Antibody Fv variants against a ribonucleotide reductase stimulatory protein

The target is the ribonucleotide reductase stimulatory protein from Bacillaceae. Its site consists of loops and helical segments, with a small contribution from a strand.

Target sequence: MKILFDSRTGNVKRFTEKLPFECEQITESSCVDEPYVLLTYTTGFGDLSPRTRQFLESNHRWLVAVAASGNRIWGDRFARSADLIATMYHVPILHKFELSGTATDVAHFIQEVHSIDNTNAKLSTKVGSA

Starting Fv: VH: EVQLVQSGAEVKKPGSSVKVSCKASGGSFSYSLISWVRQAPGQGLEWMGAIVHILGKTNYAQKFQGRVTITADESTSTAYMELSSLRSEDTAVYYCARQELEESGEWYWGQGTLVTVSS VL: NFMLTQPHSVSESPGKTVTISCTRSSGNIGSDNYQWYQQRPGSAPTTVIYEDDQRPSGVPDRFSGSIDSSSNSASLTISGLKTEDEADYYCQSFVSISLRLIFGGGTKLTVL

Predicted complex (target, then binder):
Amino acid sequence: MKILFDSRTGNVKRFTEKLPFECEQITESSCVDEPYVLLTYTTGFGDLSPRTRQFLESNHRWLVAVAASGNRIWGDRFARSADLIATMYHVPILHKFELSGTATDVAHFIQEVHSIDNTNAKLSTKVGSA
Amino acid sequence: EVQLVQSGAEVKKPGSSVKVSCKASGGSFSYSLISWVRQAPGQGLEWMGAIVHILGKTNYAQKFQGRVTITADESTSTAYMELSSLRSEDTAVYYCARQELEESGEWYWGQGTLVTVSS
Amino acid sequence: NFMLTQPHSVSESPGKTVTISCTRSSGNIGSDNYQWYQQRPGSAPTTVIYEDDQRPSGVPDRFSGSIDSSSNSASLTISGLKTEDEADYYCQSFVSISLRLIFGGGTKLTVL
């Protein structure tokens, strides 16, 4: 599974460095033509980053799932960027974590990605729906 | 650069109050967690309480509940810790510590404020 | 909810490696992140490790952090010990929902 991420302060980047997957940071020119999971962060009062928003406008076709960093101090808005993306693009949320995540967060995310890989390996990848 | 500068040392009598200031520079004060930690002579670090100004959220360690008040003034980027009903056991260095909520998870410390409670 | 336990003191010779443990009393070590602070006599604490294994800018790479689920502990490792590393070291975890800092009791490092 291809893993793409958006990171401003390095929190999501540090989370990806703990993963056994190849992870690529999105840029303004990123273009994706294969299934991927997006890891992103949450801004301000539980919003999408501008870069994540712009990227998904052009690249949501192959988005399979989302995970997001936030801070539990925000209560109902904790990692709400994941909820916004899931609602907008009809994809599951794999995980929500704080800052750069704990070892438990990493283990859980790895398990969720493997679950998607097993499902995709069973024929569903060529007829994806947005 | 994130910096925290605290008010100067104070000598207080038992039963009085002290108010220590912590002026923050760099980063976003409103989106900061400011925590207060004290250290009695020869002792470890003891958490007292914290404030997140933008959320209007405070919390205090049970040991200090009813004696400590933590406030913030956004216009001056300054947090305050007031400890009332002082006892000799309150003699300590009082630190503020800061974490940016939307930045790195890194913690920054003020230089400390010695409060001496003596009769 | 939980306590962090550190050895009271450790000592080692210059050039050698020391590891300071921080054992969690309940719950899984991997459920939280851990910070490490250095405090020299008469000075404020300074961060040497945050979020388990991250070094602030200016902290030399001979300082490293890790966690270990089998011992339920976090560790600070200092290699190539220098006499200037002689200090007190505190581990700490942060419970964000309650804004609470949990500190270990501190470890005095002596460099002989």
């Amino acid at each position: 599974m291809k893993i793409l991420f958006d990171s401003r302060t390095g929190n999501v980047k540090r989370f990806t460095e703990k993963l056994p997957f190849e992870c690529e940071q999105i840029t303004e020119s990123s273009c994706v033509d294969e299934p991927y999971v997006l890891l992103t962060y949450t801004t301000g009062f539980g919003d999408l980053s501008p870069r994540t928003r712009q990227f998904l406008e052009s690249n949501h076709r192959w988005l399979v799932a989302v995970a997001a960093s936030g801070n539990r101090i925000w209560g109902d808005r904790f990692a709400r960027s994941a909820d916004l993306i899931a609602t907008m693009y009809h994809v599951p949320i794999l995980h929500k974590f704080e800052l750069s995540g704990t070892a438990t967060d990493v283990a859980h995310f790895i398990q969720e990605v493997h679950s998607i890989d097993n499902t995709n390996a069973k024929l569903s990848t060529k007829v994806g729906s947005a | 650069e994130v910096q925290l500068v605290q008010s100067g040392a104070e000598v207080k009598k038992p039963g009085s109050s002290v108010k220590v200031s912590c002026k923050a520079s760099g980063g976003s004060f409103s989106y900061s967690l400011i925590s207060w930690v004290r250290q009695a002579p020869g002792q470890g670090l003891e958490w007292m309480g914290a404030i997140v100004h933008i959320l209007g959220k405070t919390n205090y360690a049970q040991k200090f509940q009813g004696r400590v008040t933590i406030t913030a003034d956004e216009s001056t980027s300054t947090a305050y810790m007031e400890l009332s009903s002082l006892r000799s056991e309150d003699t300590a260095v009082y630190y503020c510590a800061r974490q940016e909520l939307e930045e790195s998870g890194e913690w920054y410390w003020g230089q400390g404020t010695l409060v001496t409670v003596s009769s | 909810n939980f306590m962090l336990t550190q050895p009271h003191s450790v000592s080692e010779s210059p050039g050698k490696t020391v590891t300071i443990s921080c054992t969690r009393s309940s719950g899984n070590i991997g459920s939280d992140n851990y910070q490490w602070y250095q405090q020299r006599p008469g000075s404020a604490p300074t961060t040497v490790i945050y979020e388990d294994d991250q070094r602030p800018s200016g902290v030399p790479d001979r300082f490293s952090g890790s966690i270990d689920s089998s011992s339920n502990s976090a560790s600070l490792t200092i290699s190539g010990l220098k006499t200037e590393d002689e200090a007190d070291y505190y581990c700490q975890s942060f419970v964000s929902i309650s804004l609470r800092l949990i500190f270990g009791g501190g470890t005095k490092l002596t460099v002989l």

Binder residues carry H: (heavy chain) or L: (light chain), target residues have no prefix, and numbering is sequential along each chain. The site offers hydrophobic side chains at F45, I73 and W74, a polar, basic stretch from R8 to R14, and hydrogen-bonding groups from E98 to T104. Nothing here is assayed; all structures and effects on binding are a model's predictions. Each mutant is built on and compared with the current lead, initially the starting Fv, and substitutions carry forward only where stated.

H:E102Y replaces a CDR-H3 glutamate that hydrogen-bonds to the G44 backbone and, through its own backbone, to R8. The mutant is predicted to bind worse. It has no reliable modelled pose, but a bulky, neutral ring may be a poor substitute for a carboxylate here.

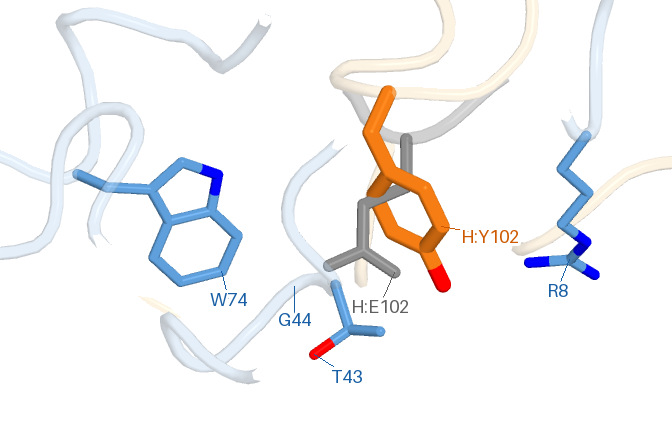
H:E102Y, with the old side chain gray, the new one orange, and target residues R8, T43, G44 and W74 blue. The close-ups each come from a single predicted structure, whose polar contacts are dashed; only those that persist from model to model count as bonds in the text.

H:L55F and L:S96L alter a CDR-H2 leucine resting on I73 and W74 and a CDR-L3 serine hydrogen-bonded to E98. Predicted binding is worse, and the new contacts are uncertain. Leucine lacks the serine's hydroxyl and phenylalanine may crowd the hydrophobic patch, but their effects cannot be separated.

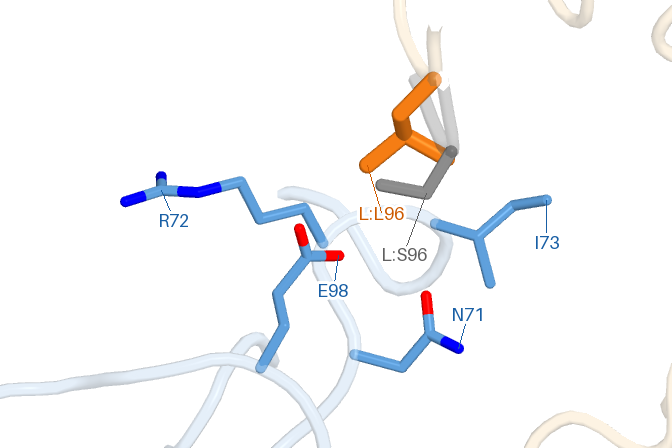
L:S96L with target residues N71, R72, I73 and E98.

L:S31H changes a CDR-L1 serine that only grazes T102 and T104. This mutant is expected to bind worse. The model cannot place it with confidence, so a poor fit of the larger ring beside the threonines is only a possibility.

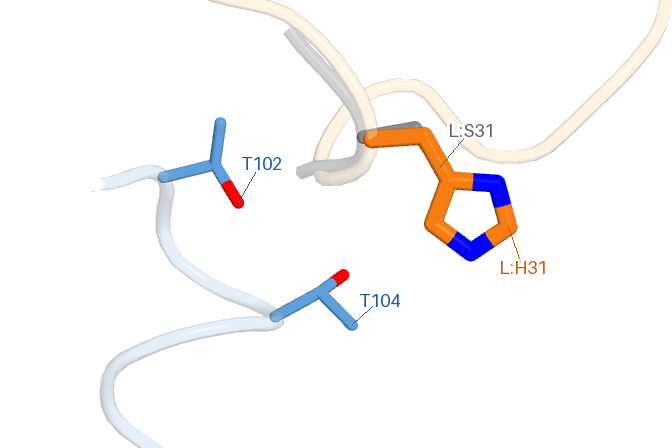
L:S31H with target residues T102 and T104.

H:E103H and L:E51V replace two glutamates. H:E103 in CDR-H3 forms a salt bridge with R8, lies against T9 and hydrogen-bonds through its backbone to N11; L:E51 in CDR-L2 bonds to the side chain and backbone of S100. Predicted binding is essentially unchanged, and the current lead stays. Histidine keeps only the N11 bond, valine just brushes S100, and L:N33 loses its bond to G101, while H:L101 gains contact with W74. The added packing may offset the polar losses.

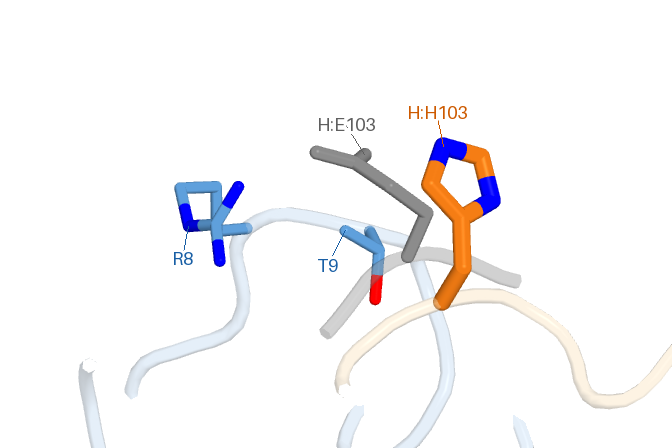
H:E103H with target residues R8 and T9.

L:N33S shortens a CDR-L1 asparagine that hydrogen-bonds to the G101 backbone. The model predicts worse binding and settles on no clear pose. Serine is also polar, but may be too short to reach that backbone.

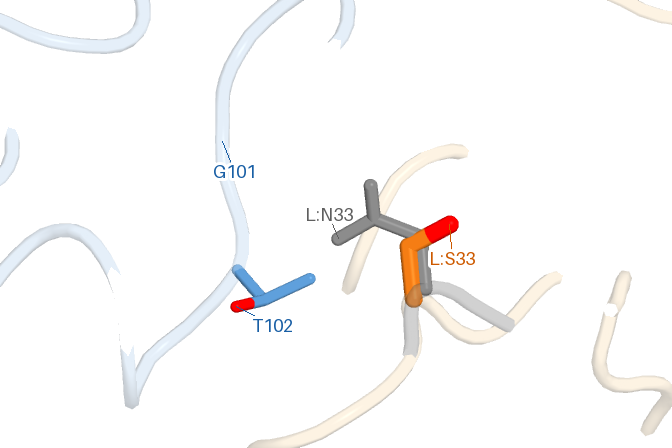
L:N33S with target residues G101 and T102.

L:S31D puts an acid in place of the serine lightly touching T102 and T104. The mutant is predicted to bind far better and becomes the current lead. The aspartate hydrogen-bonds to T104, although L:E51 loses its bond to the S100 backbone. A short carboxylate probably suits this spot because T104 lies near the start of a helix, where negative charge is generally favorable.

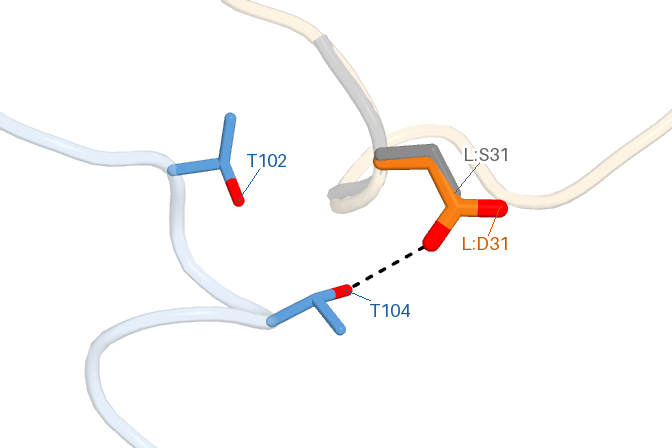
L:S31D with target residues T102 and T104.

H:I54Q and L:N33P replace a CDR-H2 isoleucine lying against F45 and the asparagine bonded to G101. Binding is predicted to be far worse, with no dependable structure for the complex. Glutamine is a more polar partner for F45, and proline removes the amide and constrains the loop; either could be responsible.

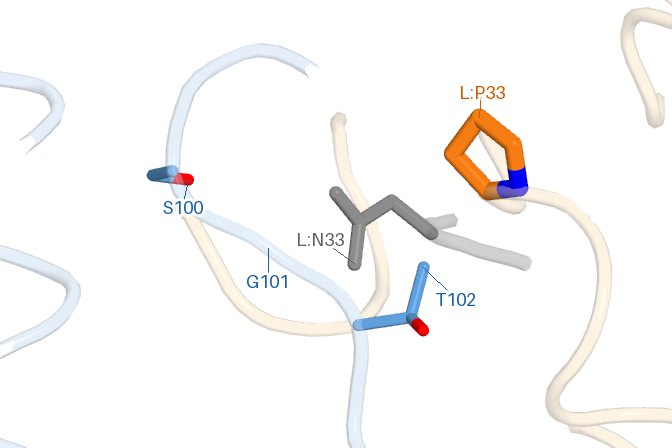
L:N33P with target residues S100, G101 and T102.

L:N33P is next paired with L:Q54K, changing the partner of G101 and a CDR-L2 glutamine that leans on R14. This pair is also predicted to bind far worse, and its placement is unresolved. The shared proline is a plausible cause, though lysine could also repel R14.

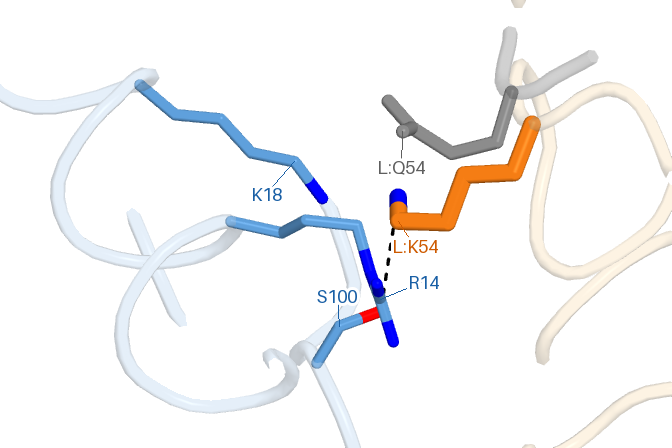
L:Q54K with target residues R14, K18 and S100.

L:G30D and L:D53N change a CDR-L1 glycine, whose backbone hydrogen-bonds to T102 and T104, and a CDR-L2 aspartate with no persistent target contact. The prediction is for worse binding. L:D30 keeps the backbone bonds and adds contact with A103, while L:N53 stays unengaged, so the contacts do not explain the decline.

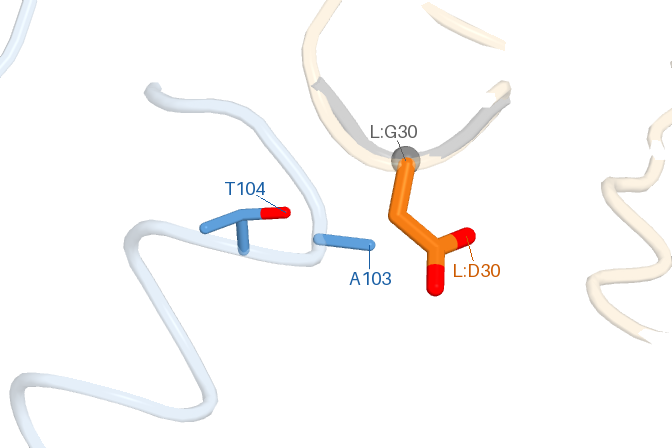
L:G30D with target residues A103 and T104.

L:G30I alone replaces that glycine bonded to T102 and T104. The mutant is predicted to bind far worse. No trustworthy pose emerges, but a bulky, branched side chain may disturb the close backbone approach these bonds require.

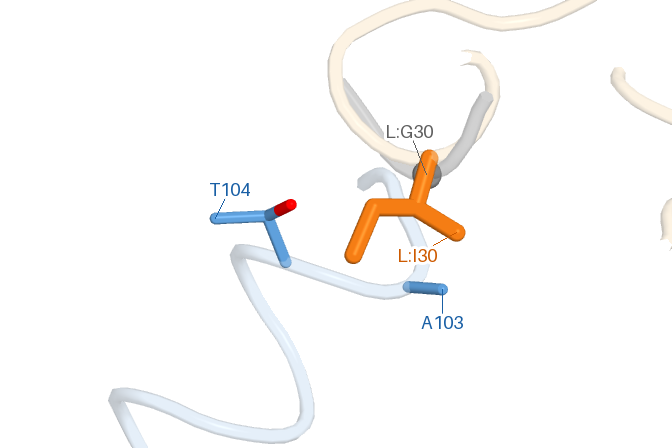
L:G30I with target residues A103 and T104.

H:I54Y and L:N33Y put tyrosines at the positions contacting F45 and G101, respectively. Far worse binding is predicted, and the geometry is uncertain. Either ring may be too large for the space available.

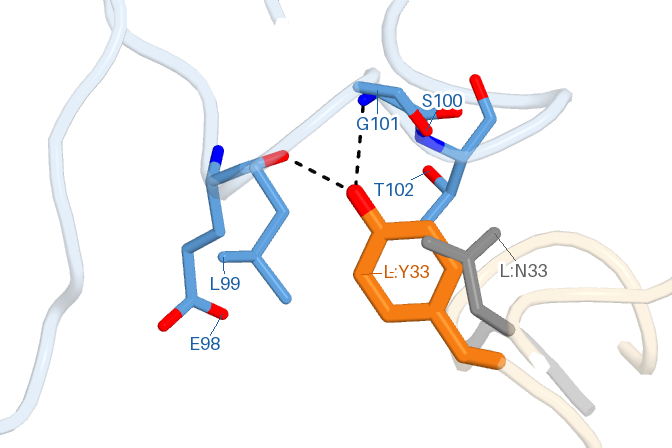
L:N33Y with target residues E98 through T102.

L:D52N neutralizes a CDR-L2 aspartate that makes no lasting contact with the target. Predicted to bind better, this mutant becomes the current lead. The asparagine makes no lasting contact either, and H:E102 loses its backbone bond to R8, so the contacts leave the gain unexplained. An indirect effect on loop shape or charge is possible.

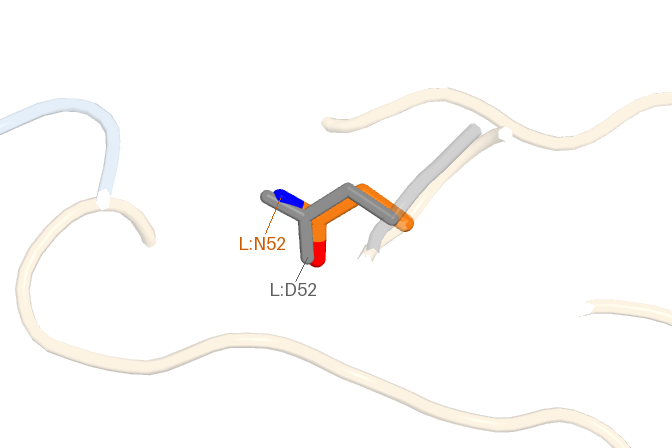
L:D52N, with no target residue near enough to be drawn.

H:E102Y is now made in this lead, where the glutamate hydrogen-bonds to W74 and the G44 backbone and, through its own backbone, to T9. Again the mutant is predicted to bind worse. Tyrosine settles against T42, G70 and W74 and keeps a hydrogen bond to W74, but loses those to T9 and G44. The extra packing apparently does not make up for them.

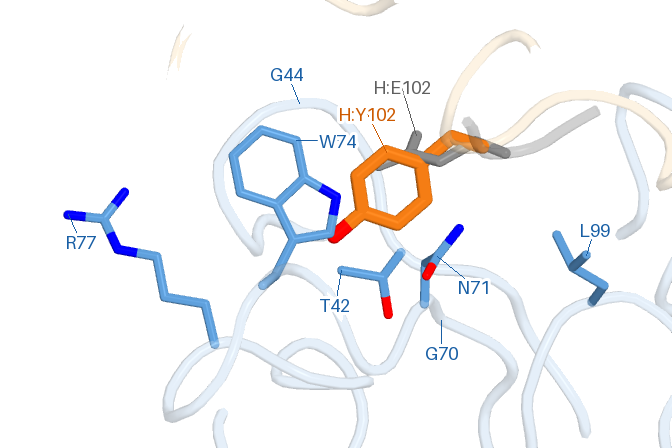
H:E102Y with target residues including T42, G44, G70 and W74.

H:S104G and L:G30A change a CDR-H3 serine that skims N11 and R14 and the glycine whose backbone now bonds to T102, A103 and T104. The pair is predicted to bind better, and both are kept. H:G104 faintly touches N11 and L99, and L:A30 preserves the backbone bonds. Alanine may steady its loop without crowding, or glycine may relax CDR-H3, but the contacts change little and neither can be credited alone.

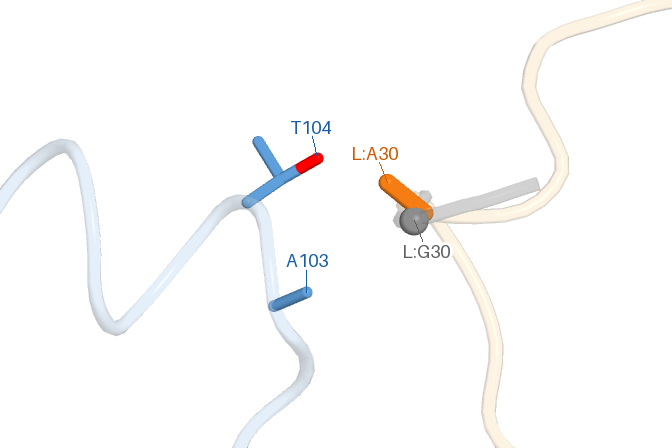
L:G30A with target residues A103 and T104.

The best design overall carries H:S104G, L:G30A, L:S31D and L:D52N. It is predicted to bind far better than the starting Fv, and its interface is modelled with confidence.

Final Fv: VH: EVQLVQSGAEVKKPGSSVKVSCKASGGSFSYSLISWVRQAPGQGLEWMGAIVHILGKTNYAQKFQGRVTITADESTSTAYMELSSLRSEDTAVYYCARQELEEGGEWYWGQGTLVTVSS VL: NFMLTQPHSVSESPGKTVTISCTRSSGNIADDNYQWYQQRPGSAPTTVIYENDQRPSGVPDRFSGSIDSSSNSASLTISGLKTEDEADYYCQSFVSISLRLIFGGGTKLTVL

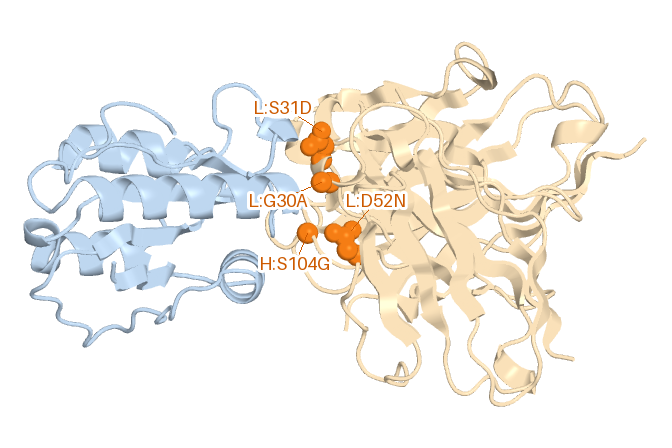
The final complex, with the target pale blue, the binder pale orange, and side chains that differ from the start as orange spheres.

Against this target, the predictions favor a CDR-L1 that hydrogen-bonds closely along G101 to T104. That means a small residue such as L:A30, a short acid at L:D31 for T104, which gives the clearest single gain, and an amide at L:N33 for the G101 backbone. In CDR-H3 they favor glutamate over tyrosine at H:E102, which in the final model bonds to T9, N11 and G44 and forms a salt bridge with R8. Just outside the contact surface, neutral L:N52 is preferred to aspartate.

The favored design also covers F45, I73 and W74 with the hydrophobic side chains of H:Y31, H:V52, H:I54, H:L55, H:L101 and L:L99, and keeps L:S96 for E98 and L:Q54 beside R14, although none of these is varied alone. H:E103 and L:E51 appear more tolerant, at least when changed together. The predictions argue against branched bulk at L:A30, histidine at L:D31 and serine at L:N33 and, from paired substitutions only, against proline or tyrosine at L:N33.